The starting design was a 79-residue minibinder directed at immunity protein 10 of a polymorphic toxin system from Betaproteobacteria.

Target sequence: MHLHTKISFSAFDERYEMAFLYCYDKQKNYCFSLSRLPDEDYIEIMVLDQVIHRVQDLDFRLQADNILVCLDNATAAELDHIAEYRIQFQLPEESRDSLIAALQAIFAGKQGLQIDGTYLTK

Starting binder sequence: MKINLEKLSLEEQIEEFKELVKRADEALEKKDISPEEKEELGDLFKEFLKVADNADPVFGAKIKIAIYKFGKRLGIDLN

A model of the two together, with the target as the first chain:
């Protein structure tokens, strides 16, 4: 699935105690989100604001202006039967560190997060 | 409770939402939630979903994610 989104995200925030990434495609009326509470040992995927599934690891690649997500078939079946997402977004350069922090919090102790080298250099 | 959440400041909305999440979390720990408490939480969840559509984008996303997580865990129908 190819989504054109506005994204919202936060690392762990004392007010809400949740790390998250929320990607919304207004034209398709489709959301893809990840979240994690400090005491959870899993990543929670939510699609369409209603369908939730928990995973231990997630194949997730952050590129300059898009995200590639690959789900196994069992995970996709528990959600909406979509196994591959290309999530396009626009982000100001000053927000890149905050996005990386949010993803690192979500993926703490987990496998599958790949961050493009352009995010790792100032 | 007939607090007009839309008229609250962002900081006040955050505090009201934090209290709602605390109530939801406590309800999950007890595992003995009455139908009346479940209905009240559901009404509050729906009120905050309205706020989320017009709130600060980061706060709006937090509201949606948290409410659907707790709604599913509590067995509350939000549709």

All structures, and all gains, losses and neutral effects described here, were computed rather than measured.

The binder laid its third helix across the target's β-strands. Its Val58, Ala61, Ile65 and Tyr68 covered a largely hydrophobic surface formed by target Met18, Phe20, Tyr22 and Met46. Farther along, its Lys69 and Arg73 faced target Glu40 and Glu44, and its Lys72 met target Ile52. Binder Ile14, Phe17, Phe59 and Lys62 gathered around target Tyr16, while binder Glu11 paired with target Arg15. This design was the first reference, the best design so far, on which each variant was built and against which it was judged.

## Variant 1: K69E and R73V

Owing to K69E and R73V, the complex was predicted to weaken greatly. Binder Lys69 and Arg73 had each formed salt bridges with target Glu40 and Glu44. No reliable pose emerged, but removing these positive charges and placing a carboxylate beside the acidic patch probably turned attraction into repulsion.

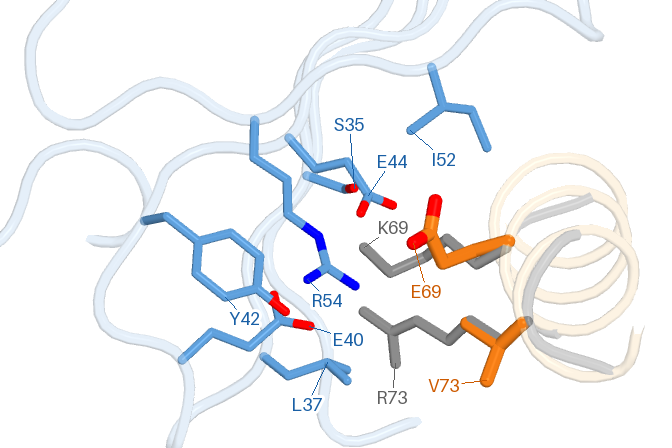
K69E and R73V overlaid on the earlier pose near target Glu40 and Glu44, with old side chains gray, new ones orange and target residues blue. The close-ups each come from a single predicted structure, whose polar contacts are dashed; the description keeps to bonds found in a majority of the models.

## Variant 2: K62R and I65E

K62R with I65E, compared with the reference, was predicted to reduce affinity sharply, and the binder's placement became uncertain. Binder Ile65 had rested against target Met18, Phe20, Tyr22, Ser33 and Met46, where burying a glutamate would be costly. Arginine preserved the charge that had paired binder Lys62 with target Asp13, making I65E the likelier cause.

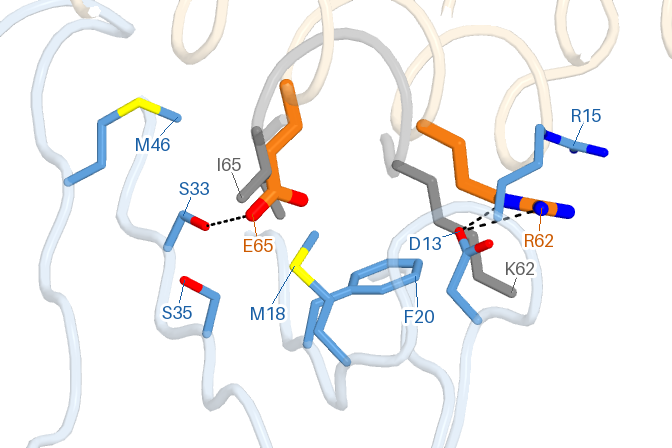
I65E and K62R with target Asp13, Met18, Phe20 and Met46.

## Variant 3: K69F

The K69F variant showed reduced predicted binding. Phenylalanine might have covered target Leu37, as the lysine had, but could reproduce neither its hydrogen bond to target Ser35 nor its salt bridges. Although no dependable pose was available, the loss suggested that these polar interactions mattered.

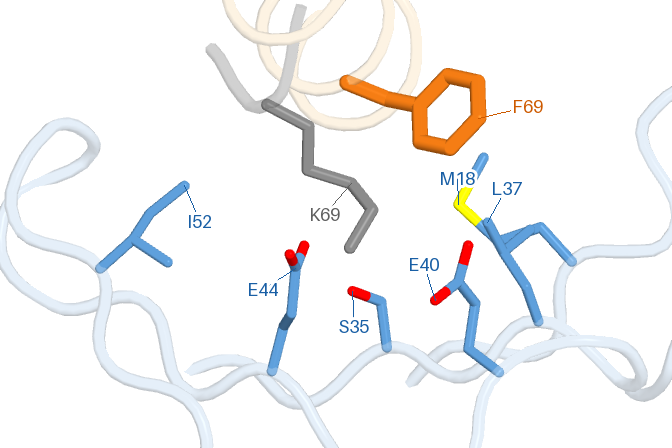
K69F with target Ser35, Leu37, Glu40 and Glu44.

## Variant 4: K64L and I65K

With K64L and I65K, the modelled complex weakened and its arrangement was unresolved. Binder Lys64 had only grazed target Tyr22, Met46 and Asp49, whereas Ile65 lay at the center of the hydrophobic surface. A charge there was the more plausible liability, though the replacements were not separated.

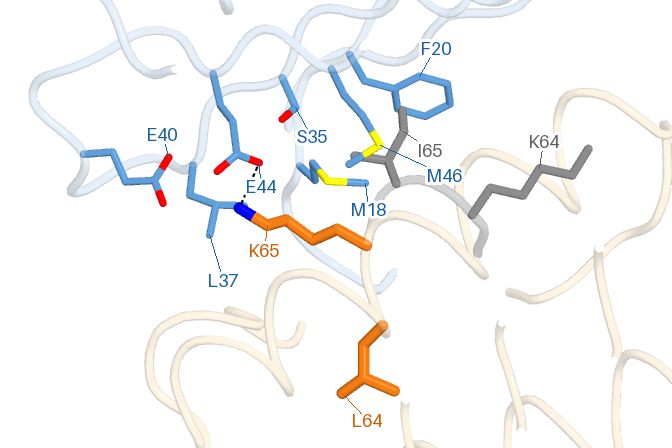
I65K and K64L with target Met18, Phe20 and Met46.

## Variant 5: K69E

K69E alone was predicted to reduce affinity relative to the reference, again without a trustworthy pose. An acid in place of the lysine would be expected to repel target Glu40 and Glu44. The loss was smaller than in variant 1, suggesting that binder Arg73 helped once Lys69 was gone.

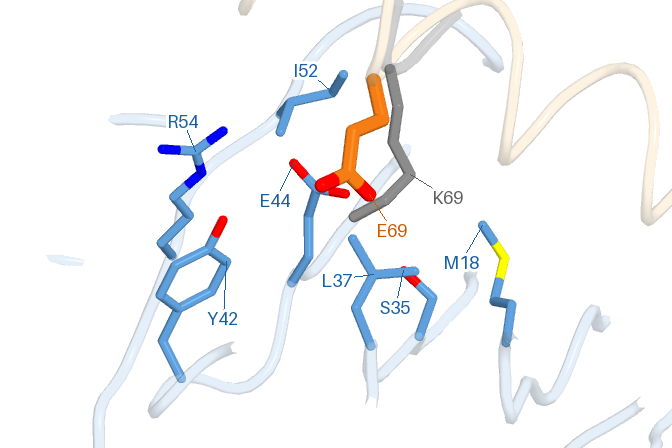
K69E with target Ser35, Leu37 and Glu44.

## Variant 6: V58F and I65A

The V58F and I65A variant showed greatly reduced computed binding and no settled orientation. Alanine at binder position 65 would leave much of the surface around target Met18 and Met46 uncovered, while phenylalanine could crowd target Phe20, which binder Val58 had touched. Either might have been responsible.

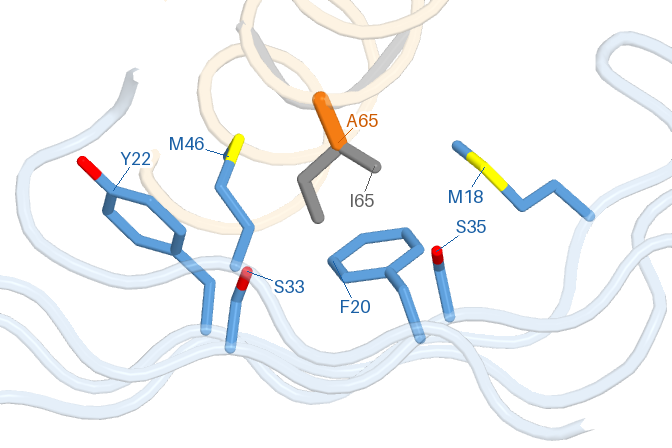
I65A overlaid on the earlier pose near target Met18, Phe20, Tyr22 and Met46.

## Variant 7: K62I and I65Y

Owing to K62I and I65Y, the modelled complex weakened severely and could not be positioned reliably. Isoleucine removed the charge that had met target Asp13 and brought a branched side chain beside target Tyr16. Tyrosine may have been too bulky for the space that binder Ile65 had filled.

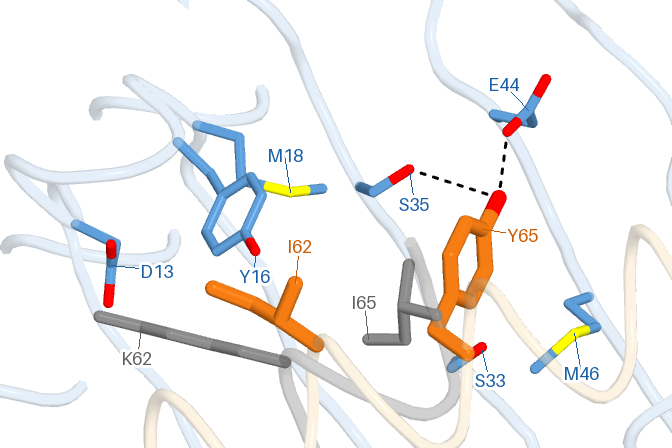
I65Y and K62I with target Asp13, Tyr16, Met18 and Met46.

## Variant 8: R73E

R73E, compared with the reference, was predicted to preserve affinity. The arginine had bonded with target Glu40, Glu44 and Tyr42 but lay near the like charge of target Arg54. Glutamate instead formed a salt bridge with Arg54, while binder Lys69 moved toward that arginine and away from target Ser35 and Leu37. The mixed charges here apparently accommodated either sign, and the reference was retained.

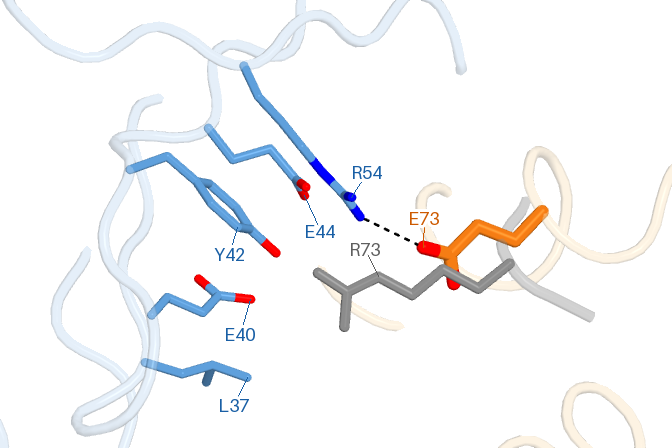
R73E with target Glu40, Tyr42, Glu44 and Arg54.

## Variant 9: A61E and N79E

The A61E and N79E variant showed reduced predicted binding, with an uncertain pose. Binder Ala61 had fitted against target Phe20 and Tyr22, a poor environment for a larger, charged side chain. Binder Asn79 had merely brushed target Gln50, so its replacement seemed less likely to matter.

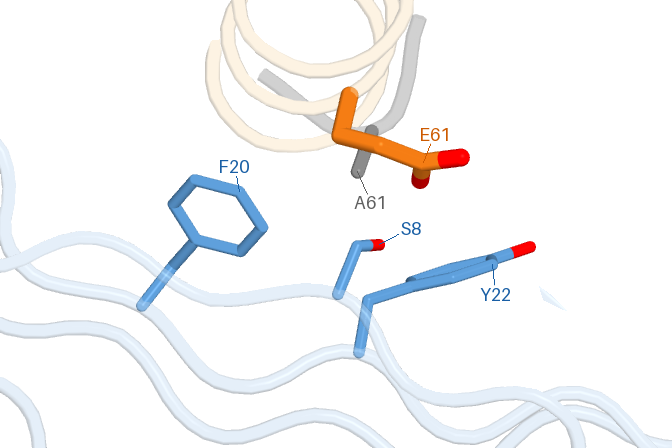
A61E with target Ser8, Phe20 and Tyr22.

## Variant 10: I65L and R73K

After I65L and R73K, the complex was predicted to hold much as before, and the reference stood. Leucine still covered target Met18, Phe20 and Met46, though not Tyr22 or Ser33. Lysine lost the arginine's polar bonds and remained near target Arg54. New contacts may have compensated: binder Val21 met target Tyr16, binder Asp56 paired with target Arg15, and binder Lys62 hydrogen-bonded to target Ser10.

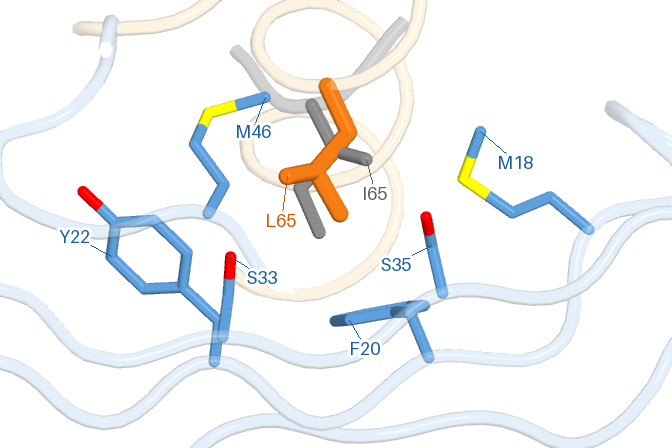
I65L with target Met18, Phe20, Tyr22 and Met46.

## Variant 11: A61Y and Y68R

A61Y with Y68R was predicted to lower affinity far below that of the reference, and no convincing pose was found. Tyrosine probably overfilled the alanine's space against target Phe20 and Tyr22. Arginine also removed the ring that had lain across target Met46, Asp49 and Gln50, so the loss could not be assigned to one position.

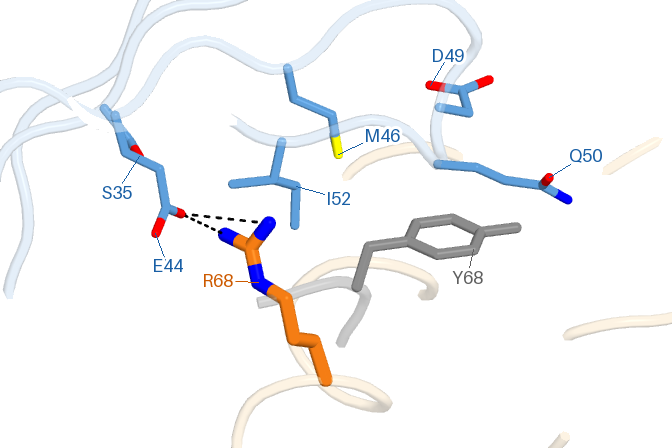
Y68R with target Met46, Asp49 and Gln50.

## Variant 12: K64F and K72M

The K64F and K72M variant showed much weaker modelled binding and no well-defined placement. Binder Lys72 had touched target Ile52 and hydrogen-bonded to its backbone, a bond methionine could not donate. Phenylalanine also added bulk at the margin near target Tyr22 and Asp49, and either change could have contributed.

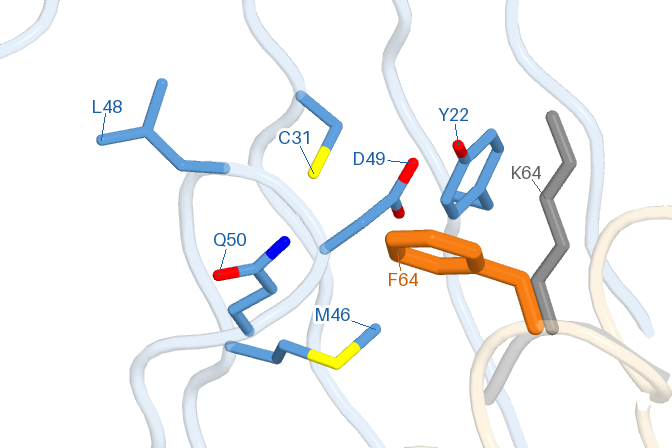
K64F overlaid on the earlier pose near target Tyr22, Met46 and Asp49.

## Variant 13: K62A

Owing to K62A, the complex was predicted to strengthen, and this variant became the reference. Alanine gave up the salt bridge to target Asp13 and the contact with Met18, but remained against target Tyr16 and Phe20. A small, helix-favoring residue presumably suited this aromatic surface better than a long, charged one, whose partial burial may have cost more than its salt bridge returned.

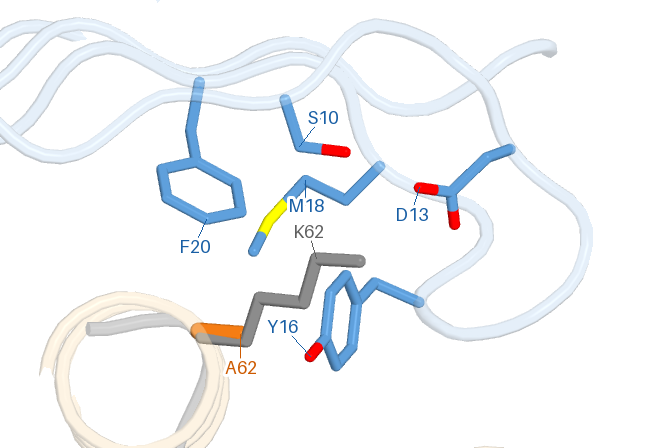
K62A with target Asp13, Tyr16, Met18 and Phe20.

## Variant 14: L10A and V58A

L10A with V58A, compared with the new reference, was predicted to preserve affinity and was not carried forward. Binder position 10 had no persistent target contact before or after. Val58 had leaned on target Tyr16 in this reference, whereas alanine only skimmed Ser8, Tyr16 and Phe20. Binder Ile14 gained contact with Tyr16, perhaps offsetting the loss.

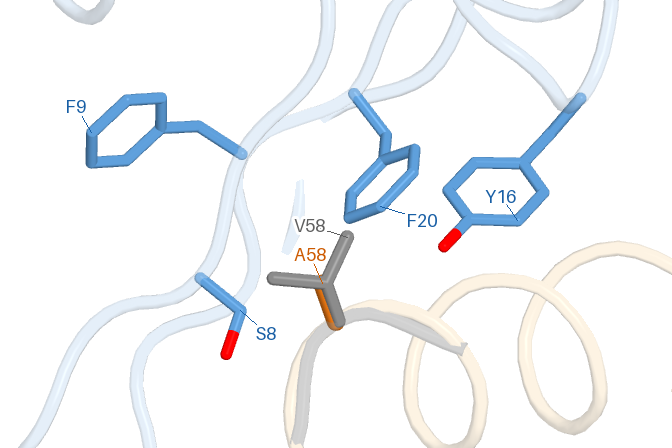
V58A with target Ser8, Tyr16 and Phe20.

## Variant 15: A61G and R73E

The A61G and R73E variant showed reduced predicted binding. Glycine largely withdrew from target Phe20 and Tyr22. Glutamate again paired with target Arg54 as binder Lys69 lost its bond to target Ser35. New contacts from binder Val58 to target Phe20 and binder Ile76 to target Gln50 did not suffice. Since R73E had been neutral, albeit before K62A, the missing methyl group and glycine's flexibility were the likelier causes.

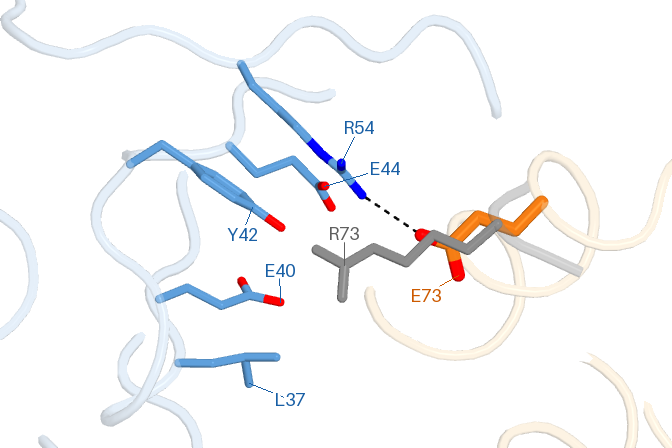
R73E with target Glu40, Glu44 and Arg54.

## Variant 16: V21I and F70R

With V21I and F70R, the modelled complex strengthened, and both replacements entered the reference. Binder position 21 made no lasting target contact with either side chain, and position 70 stayed at the fringe of target Leu37. The contacts therefore did not explain the gain.

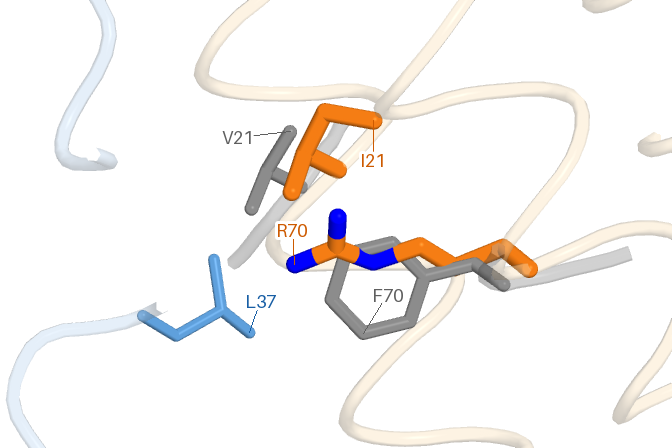
F70R and V21I with target Leu37.

## Variant 17: I14E and K69R

I14E with K69R was predicted to enhance affinity over the reference, and both were carried forward. Binder position 14 exchanged contact with target Arg15 for a hydrogen bond to target Tyr16. Arginine kept the lysine's bonds to target Ser35 and Glu44 and added a salt bridge to Glu40, absent in this reference, plausibly through its longer reach and broader charged group.

Binder Lys18 also bonded to the backbone of target Glu14, and binder Tyr68 gained contact with target Gln50, while binder Ile65 and Asn79 eased away from target Ser33 and Gln50, respectively. Neither replacement could be credited alone.

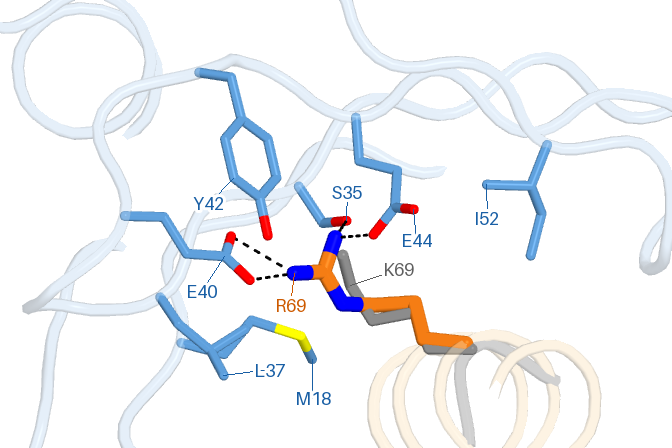
K69R with target Ser35, Glu40 and Glu44.

## Variant 18: R23W and R73Q

The R23W and R73Q variant showed reduced computed binding. Binder position 23 remained without a stable target contact, while glutamine lost the bonds to target Glu40, Glu44 and Tyr42 and only approached Arg54. Binder Val58 left target Tyr16, although binder Glu14, Ile65 and Arg69 gained contacts with target Arg15, Ser33 and Leu37, respectively. Losing the charge at position 73 may have mattered, but so might an indirect effect of the tryptophan.

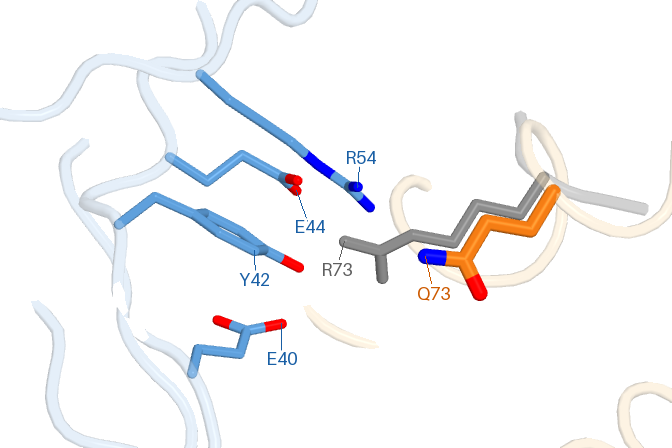
R73Q with target Glu40, Tyr42, Glu44 and Arg54.

## The resulting design

Variant 17 was the best overall, combining I14E, V21I, K62A, K69R and F70R. It was predicted to bind far better than the starting design, with a confidently modelled interface.

Final binder sequence: MKINLEKLSLEEQEEEFKELIKRADEALEKKDISPEEKEELGDLFKEFLKVADNADPVFGAAIKIAIYRRGKRLGIDLN

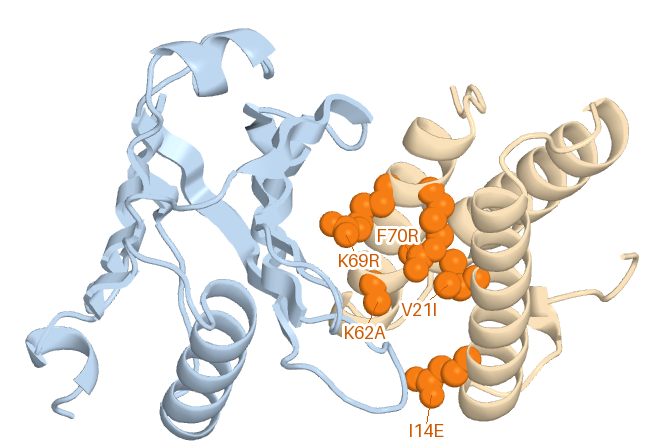
The whole final complex, with the target pale blue, the binder pale orange and side chains that differ from the start as orange spheres.

## What the predictions favored

The predictions favored a helix with close-fitting nonpolar side chains over target Met18, Phe20, Tyr22 and Met46. This meant alanine at binder positions 61 and 62 and a medium aliphatic residue, isoleucine or leucine, at 65. Charged, aromatic or very small residues at 65, and departures from alanine at 61, appeared only in poorer variants, though always alongside another replacement.

Toward target Ser35, Glu40 and Glu44, a positive hydrogen-bond donor was favored at binder position 69, where glutamate and phenylalanine were each detrimental. Position 73 retained arginine but was more permissive, probably because target Arg54 offered an alternative partner. Binder Tyr68 and Lys72 seemed worth keeping against target Met46, Gln50 and Ile52, while binder Val58, Phe59 and a hydrogen-bonding Glu14 surrounded target Tyr16. Overall, the predictions argued against burying charge or excess bulk on the hydrophobic surface, and against leaving the acidic patch without a positive partner.